# Mutating an antibody Fv against a quinoa TF-B3 domain-containing protein

Target, from Chenopodium quinoa: MELIFTKRLTQTDAETRLSWPTKHMNLLRCSSIDLNRSPNRNDEKLEFKVYDIEGRNAWSLTCTTRRTSKFLKPVISGGWTRFIKDNGLCKNDEIAFYKNMDPASYIDKPFFIGVISKAPQG

Starting heavy and light chains, each numbered sequentially: VH: EVQLVESGGGLVQPGGSLRLSCAASGFTFSSSNIHWVRQAPGKGLEWVASIMPLVRRKYYADSVKGRFTISADTSKNTAYLQMNSLRAEDTAVYYCARGLIGFPPLARGIGYWGQGTLVTVSS VL: DIQMTQSPSSLSASVGDRVTITCRASQSISNDLAWYQQKPGKAPKLLIYSASTLQSGVPSRFSGSRSGTDFTLTISSLQPEDFATYYCQQYYSTPLTFGQGTKVEIK

Structure prediction before any mutation:
Amino acid sequence: MELIFTKRLTQTDAETRLSWPTKHMNLLRCSSIDLNRSPNRNDEKLEFKVYDIEGRNAWSLTCTTRRTSKFLKPVISGGWTRFIKDNGLCKNDEIAFYKNMDPASYIDKPFFIGVISKAPQG
Amino acid sequence: EVQLVESGGGLVQPGGSLRLSCAASGFTFSSSNIHWVRQAPGKGLEWVASIMPLVRRKYYADSVKGRFTISADTSKNTAYLQMNSLRAEDTAVYYCARGLIGFPPLARGIGYWGQGTLVTVSS
Amino acid sequence: DIQMTQSPSSLSASVGDRVTITCRASQSISNDLAWYQQKPGKAPKLLIYSASTLQSGVPSRFSGSRSGTDFTLTISSLQPEDFATYYCQQYYSTPLTFGQGTKVEIK
């Protein structure tokens, strides 16, 4: 599998929705559009599954992409708060998104998410 | 060709320390899972430790937690097992091995093994 | 921790025999099971992963199967080079655990 990005969670990320790191948009190639589920050129919603690094649990996420002027700003919602709760995540914990590069499984399980580190308790 | 070569084994007194090395070639080391597995003379296989660089995780068997440390140096394509506070029951051949790729997505199965290095802990 | 109970501990067989080795997990491990062959003085060699998938270069007389938490390695027609010790290993979760081994000897 291949790393897409890592992110240290903000308070908003840990409570409501994941804000996609803008400096990694090109690496993702606006993945919500390239996931073959992008419907058109306006504000887009794409639903996709992400699996844990073991491939055993999955969460249904929603990527919403605003097309305002000349940039895209993807935000991850839907089952995101379930993922946060299931993994006991808080502000300053670090997560990583991965792309499946295995030809035998990438159609069924295209993306993975992992918990990289837990922030020290204060 | 995938190769893993262990070194650093030898005779050590109880309470002593050794550092094992696992020189790797023939695959992308920086993203590969590396495992240490040991086998006491005449006994079965026992998993010791794993390092998984893409997910930044290290795992240890309970029998070695706090005494052994797994690490890797990507500039040298080498994994290490630092063994402290050695005990007689740590006497074994230590194998370094690379994890399977792509099955399951984070493979913990062991695909390629080195030849092993003997560690003897005795007075 | 997941215990792997392997049976038999040893068996004697003749060339051409069908040999079956079993391994039971103490809980569900999905298909996350591997089989290894080890000859004296050598490192283990992967035969089967994902319970039933043959590793590249392994002869087709080796096969693996699963029924619930019971896993089976079968050698359909034992060859002289197959006299070795066989281990199962679960890789569903850490700690990674092996069966105690099955020594296959010439009768």
């Amino acid at each position: 599998m291949e790393l897409i990005f890592t992110k240290r969670l903000t308070q908003t990320d840990a409570e409501t929705r994941l804000s996609w790191p803008t400096k990694h948009m090109n690496l993702l190639r606006c993945s919500s559009i390239d996931l073959n589920r992008s419907p058109n050129r306006n504000d887009e919603k794409l639903e996709f599954k992400v699996y844990d690094i073991e491939g055993r649990n999955a969460w249904s996420l929603t990527c919403t992409t605003r097309r305002t002027s000349k940039f895209l700003k993807p935000v991850i919602s839907g089952g995101w708060t379930r993922f946060i709760k299931d993994n006991g995540l808080c502000k300053n914990d670090e997560i990583a998104f991965y792309k499946n590069m295995d030809p035998a499984s990438y159609i069924d399980k295209p993306f993975f998410i992992g918990v990289i580190s837990k922030a020290p308790q204060g | 060709e995938v190769q893993l070569v262990e070194s650093g084994g030898g005779l050590v007194q109880p309470g002593g320390s050794l550092r094992l090395s696992c020189a790797a070639s023939g695959f992308t080391f920086s993203s590969s899972n590396i495992h240490w597995v040991r086998q006491a003379p005449g006994k079965g296989l026992e998993w010791v430790a794993s390092i998984m660089p893409l997910v930044r995780r290290k795992y240890y068997a309970d029998s070695v937690k706090g005494r052994f440390t797994i690490s890797a140096d990507t500039s040298k394509n080498t994994a290490y097992l630092q063994m402290n506070s050695l005990r007689a029951e740590d006497t074994a051949v230590y194998y370094c091995a690379r994890g399977l790729i792509g099955f399951p997505p984070l493979a913990r199965g062991i695909g390629y093994w080195g030849q092993g290095t003997l560690v003897t802990v005795s007075s | 921790d997941i215990q792997m109970t392997q049976s038999p501990s040893s068996l004697s067989a003749s060339v051409g025999d069908r040999v079956t080795i079993t391994c039971r997990a103490s809980q569900s491990i999905s298909n996350d099971l591997a089989w290894y062959q080890q000859k004296p003085g050598k490192a283990p060699k992967l035969l089967i992963y994902s319970a039933s998938t043959l590793q590249s270069g392994v002869p087709s007389r080796f096969s693996g199967s699963r029924s619930g938490t019971d896993f089976t390695l079968t050698i359909s027609s034992l060859q002289p080079e197959d006299f070795a010790t066989y281990y199962c290993q679960q890789y569903y979760s850490t700690p990674l655990t092996f069966g105690q081994g099955t020594k296959v000897e010439i009768k």

Every structure and binding effect described here was predicted by computation, not measured.

## Variant 1

Heavy Pro104→Leu/Leu106→Gly came with light Tyr92→Val. In CDR-H3, Pro104 had grazed target Glu54, and Leu106 had held target Ile53 through packing and a backbone hydrogen bond. Tyr92 had similarly held target Arg56. The combination was a large predicted loss for binding. No reliable pose emerged, but the smaller side chains plausibly gave up useful packing.

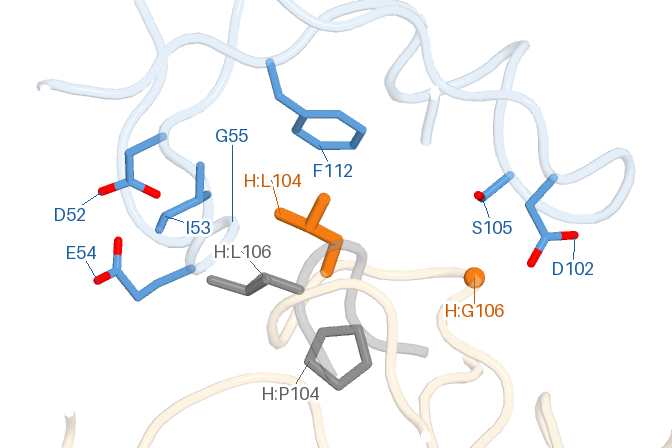
Heavy Pro104→Leu/Leu106→Gly near target Ile53, Glu54 and Phe112, with old side chains gray, new ones orange and target residues blue. Dashes in these pictures mark polar contacts in a single prediction; the description keeps to bonds found in a majority of the models.

## Variant 2

Heavy Val55→Trp/Leu106→Met came with light Asp32→Glu. Val55, in CDR-H2, had rested against target Ile53 and Tyr98, Leu106 against Ile53, and Asp32 had formed a salt bridge with target Arg56. Honestly, the modelled mutant looked like a step backward. Its placement was too uncertain to implicate any one mutation.

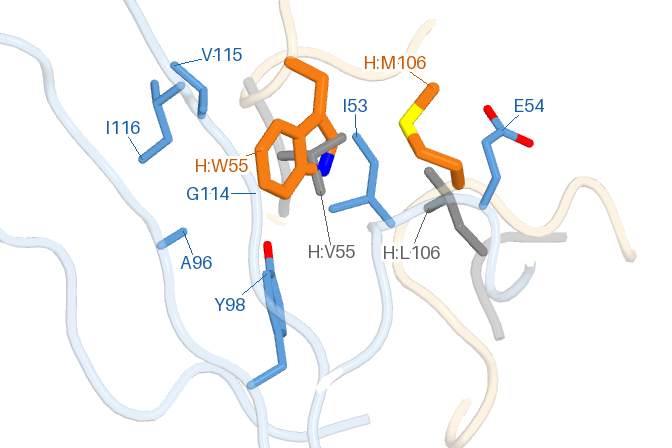
Heavy Val55→Trp/Leu106→Met near target Ile53, Tyr98 and Ile116.

## Variant 3

Heavy Met52→Tyr/Val55→Trp replaced a residue without lasting target contact and the valine touching target Ile53 and Tyr98. When these were introduced, the predicted complex was much weaker. The pose was unresolved, though two added aromatics may have crowded CDR-H2.

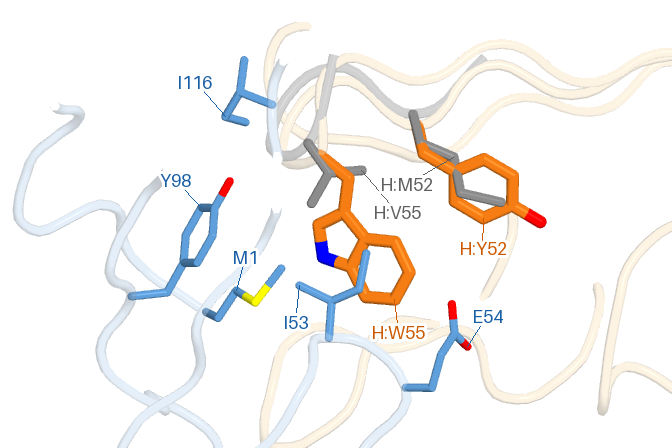
Heavy Met52→Tyr/Val55→Trp overlaid on the earlier pose, near target Ile53 and Tyr98.

## Variant 4

Heavy Val55→Leu lengthened the side chain against target Ile53 and Tyr98, while light Ser30→Asn changed a position with no stable contact. The pair was a predicted loss for binding. No trustworthy pose was available to explain it.

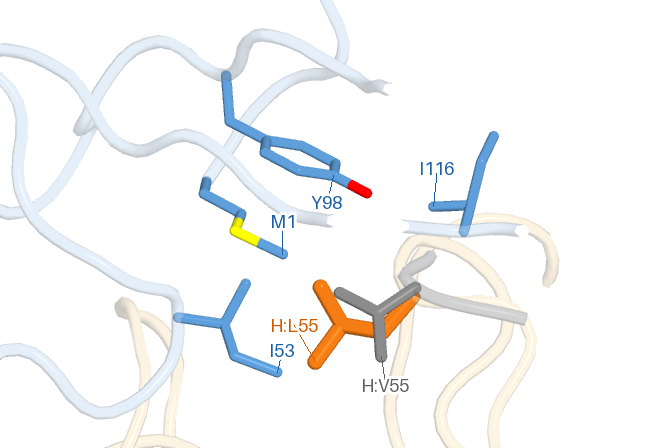
Heavy Val55→Leu near target Ile53 and Tyr98.

## Variant 5

Heavy Val55→Trp came with light Ser30→Lys/Asp32→Glu. Val55 had touched target Ile53 and Tyr98, Ser30 had no regular partner, and Asp32 had paired with target Arg56. This mutant looked like a step backward in the prediction. The pose was uncertain, although a lysine near that arginine could have been repulsive.

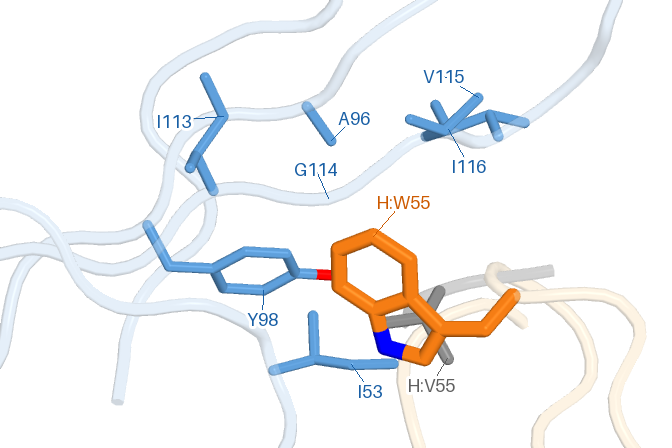
Heavy Val55→Trp near target Ile53, Tyr98 and Gly114 to Ile116.

## Variant 6

Heavy Leu54→Val/Leu106→Phe altered two leucines. Leu54 had touched target Met1 and made a backbone hydrogen bond to target Tyr98, while Leu106 had held target Ile53. With both replaced, the modelled complex was weaker. No dependable pose resulted; either replacement may have fitted poorly despite remaining hydrophobic.

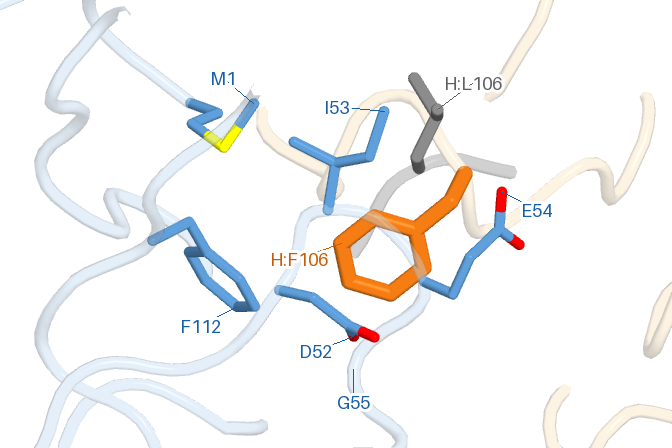
Heavy Leu106→Phe near target Ile53, Glu54 and Phe112.

## Variant 7

Heavy Arg57→Leu/Pro105→Met replaced an arginine hydrogen-bonded to the target Val115 backbone and a proline lying against target Phe112. This was a large predicted loss for binding. The binder could not be placed reliably, but leucine's side chain cannot donate that bond, and methionine lacks proline's rigidity.

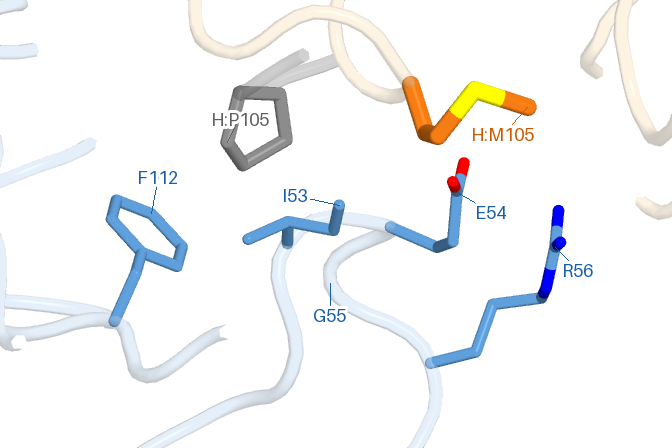
Heavy Pro105→Met overlaid on the earlier pose, near target Ile53 and Phe112.

## Variant 8

Heavy Phe103→Arg/Gly109→Glu added charges to CDR-H3, where Phe103 had brushed target Asp102 and Gly109 had no persistent contact. Honestly, the modelled mutant looked like an improvement, and it became the incumbent.

Arg103 only skimmed target Met1 and Tyr106, and Glu109 found no steady partner. Heavy Leu54 gained packing on target Tyr98, while heavy Arg56 lost its salt bridge to target Glu94 and heavy Arg57 its bond to target Val115. These contacts did not readily explain the gain.

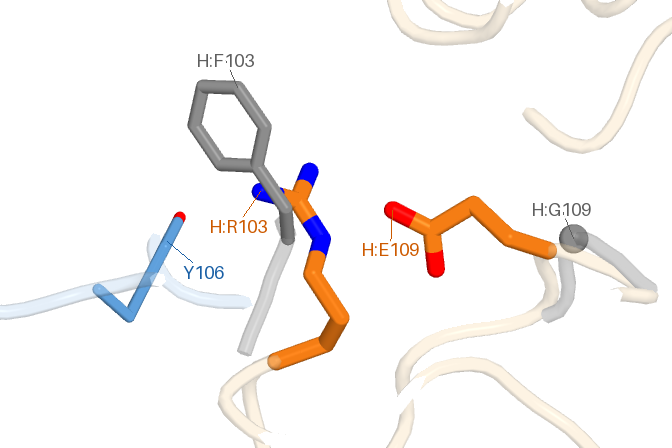
Heavy Phe103→Arg/Gly109→Glu near target Tyr106, with the earlier binder overlaid on the variant's pose.

## Variant 9

Heavy Pro53→Gln came with light Asp32→Glu. Pro53 had no sustained contact, and Asp32 had bridged to target Arg56. When these were introduced, the predicted complex was tighter, and both were carried forward.

Glu32 kept the salt bridge, and Gln53 remained unengaged. Longer reach or a more relaxed CDR-H2 might have helped, though Glu32 had also appeared in two losing combinations.

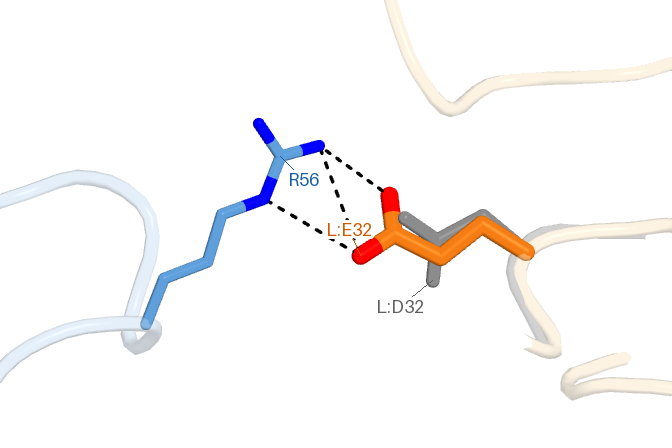
Light Asp32→Glu near target Arg56.

## Variant 10

Heavy Val55→Trp/Ala107→Ser came with light Tyr91→Asp. In the incumbent, Val55 had packed against target Ile53, Ala107 had grazed it, and Tyr91 had no consistent contact. The trio was a predicted gain for binding and became the incumbent.

Trp55 spanned target Ile53 and the strand residues Gly114, Val115 and Ile116. Heavy Leu54 reached target Glu2, and heavy Arg57 hydrogen-bonded to the Ile116 backbone. Ser107 and Asp91 added no contacts. The broad indole plausibly suited the open surface over glycine, but its three earlier losses suggested that any benefit depended on the accompanying residues.

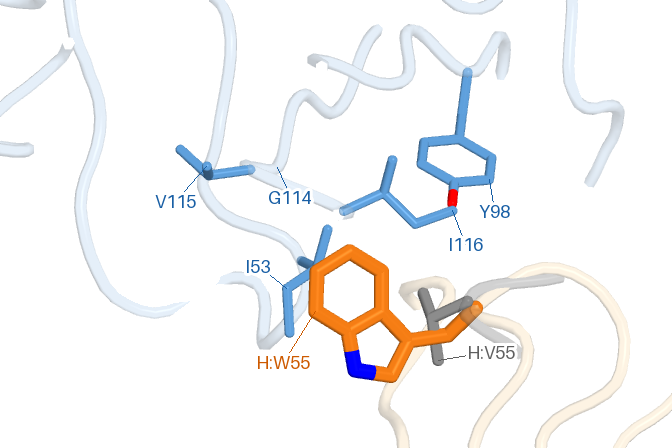
Heavy Val55→Trp near target Ile53, Tyr98 and Gly114 to Ile116.

## Variant 11

Heavy Pro104→Ile/Pro105→Leu/Leu106→Ile rewrote the middle of CDR-H3. Pro104 had covered target Glu54, Gly55 and Phe112; Pro105, target Met1, Ile53, Tyr98 and Phe112; and Leu106, target Ile53 and Glu54. The mutant looked like a big step backward in the model. No convincing pose emerged, perhaps because the prolines had held the loop in shape.

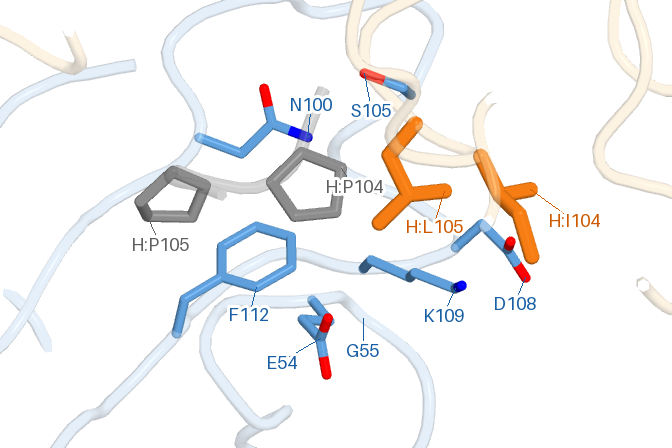
Heavy Pro104→Ile/Pro105→Leu overlaid on the earlier pose, near target Glu54, Gly55 and Phe112.

## Variant 12

Heavy Gly102→Ser came with light Tyr92→Phe. Gly102's backbone had hydrogen-bonded to target Ser105, and Tyr92 had held target Arg56. With these mutations, the predicted complex was weaker.

Phe92 preserved the packing and backbone bond. Ser102 instead touched and hydrogen-bonded to target Asp102, while heavy Leu54 left target Glu2 and heavy Arg56 left target Ile116. A side chain replacing glycine may have shifted the binder, though the lost tyrosine hydroxyl could also have mattered.

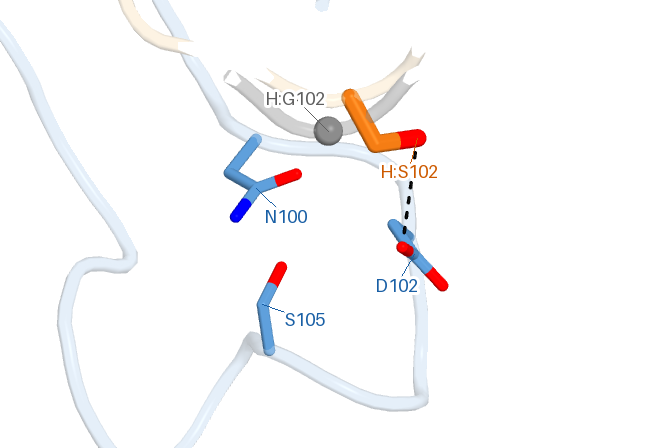
Heavy Gly102→Ser near target Asn100, Asp102 and Ser105.

## Variant 13

Heavy Trp55→Leu/Pro104→Phe replaced the indole covering target Ile53 and Gly114 to Ile116, and the proline against target Glu54, Gly55 and Phe112. The pair was a large predicted loss for binding.

Phe104 kept proline's partners, but Leu55 reached only target Ile53 and Tyr98. Heavy Leu54 lost packing on target Glu2 and Tyr98, and heavy Arg57 its bond to target Ile116. Leucine was probably too small to reach the strand, and CDR-H3 may also have loosened.

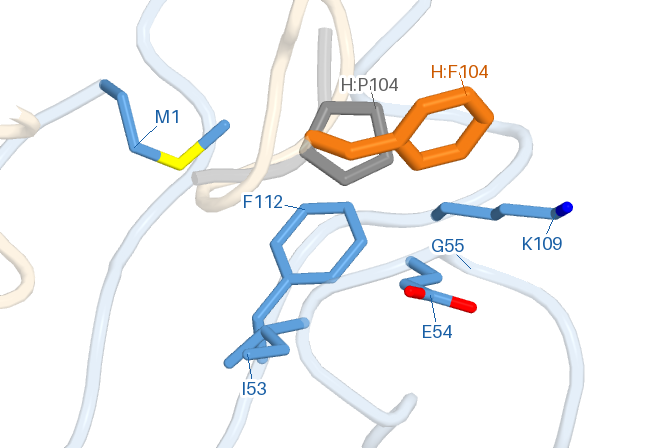
Heavy Pro104→Phe near target Glu54, Gly55 and Phe112.

## Variant 14

Heavy Leu54→Ile/Trp55→Leu/Pro104→Gly altered both loops. Leu54 had touched target Met1, Glu2 and Tyr98; Trp55, target Ile53 and the Ile116 strand; and Pro104, target Glu54, Gly55 and Phe112. Honestly, the modelled mutant looked like a major step backward.

Ile54 added target Leu3 but lost the Tyr98 hydrogen bond. Leu55 and Gly104 made only glancing contacts, and heavy Arg56 and Arg57 both released target Ile116. The smaller side chains likely left the interface underpacked.

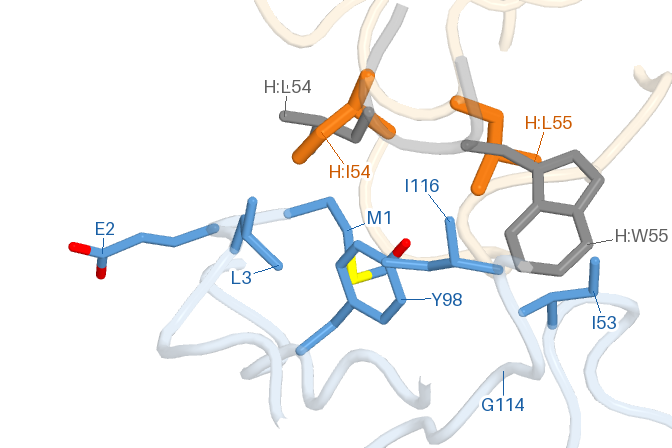
Heavy Leu54→Ile/Trp55→Leu near target Met1, Leu3, Ile53 and Tyr98.

## Variant 15

Heavy Trp55→Leu/Gly102→Glu replaced the tryptophan spanning target Ile53 and the Ile116 strand, and the glycine bonded to target Ser105. When these were introduced, the predicted complex was much weaker. The pose was unreliable, but lost strand coverage and repulsion from target Asp102 were both plausible causes.

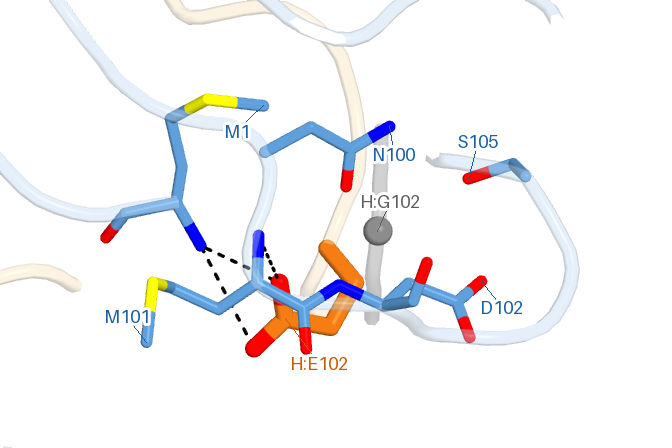
Heavy Gly102→Glu near target Asn100, Asp102 and Ser105.

## The resulting design

Variant 10 was the best overall, carrying heavy Pro53→Gln/Val55→Trp/Phe103→Arg/Ala107→Ser/Gly109→Glu and light Asp32→Glu/Tyr91→Asp. It was predicted to bind far better than the start, with moderate confidence in the interface.

Final sequences: VH: EVQLVESGGGLVQPGGSLRLSCAASGFTFSSSNIHWVRQAPGKGLEWVASIMQLWRRKYYADSVKGRFTISADTSKNTAYLQMNSLRAEDTAVYYCARGLIGRPPLSREIGYWGQGTLVTVSS VL: DIQMTQSPSSLSASVGDRVTITCRASQSISNELAWYQQKPGKAPKLLIYSASTLQSGVPSRFSGSRSGTDFTLTISSLQPEDFATYYCQQDYSTPLTFGQGTKVEIK

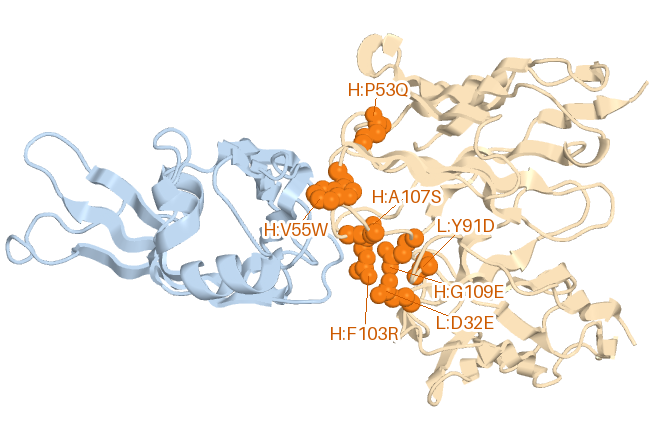
The final complex, target pale blue and binder pale orange, with side chains differing from the start as orange spheres.

## What the target wants

No mutation was tested alone, so these preferences are inferences. The predictions favored hydrophobic cover over target Met1, Ile53, Tyr98 and Phe112, shared among heavy Leu54, the rigid Pro104 and Pro105, and Leu106, which also paired backbones with Ile53. In the final background, they favored a broad aromatic at heavy 55, with heavy Arg56 packing against target Ile116 and heavy Arg57 bonding to its backbone.

The charged target loop was matched by heavy Arg108 at Glu54, and by an acid at light 32 and an aromatic at light 92 beside Arg56. Beside the target loop bearing Asp102 and Ser105, the predictions favored glycine at heavy 102.

They disfavored combinations that put leucine at heavy 55, added a side chain at heavy 102, or replaced heavy Pro104, Pro105 or Leu106, even with other hydrophobic residues.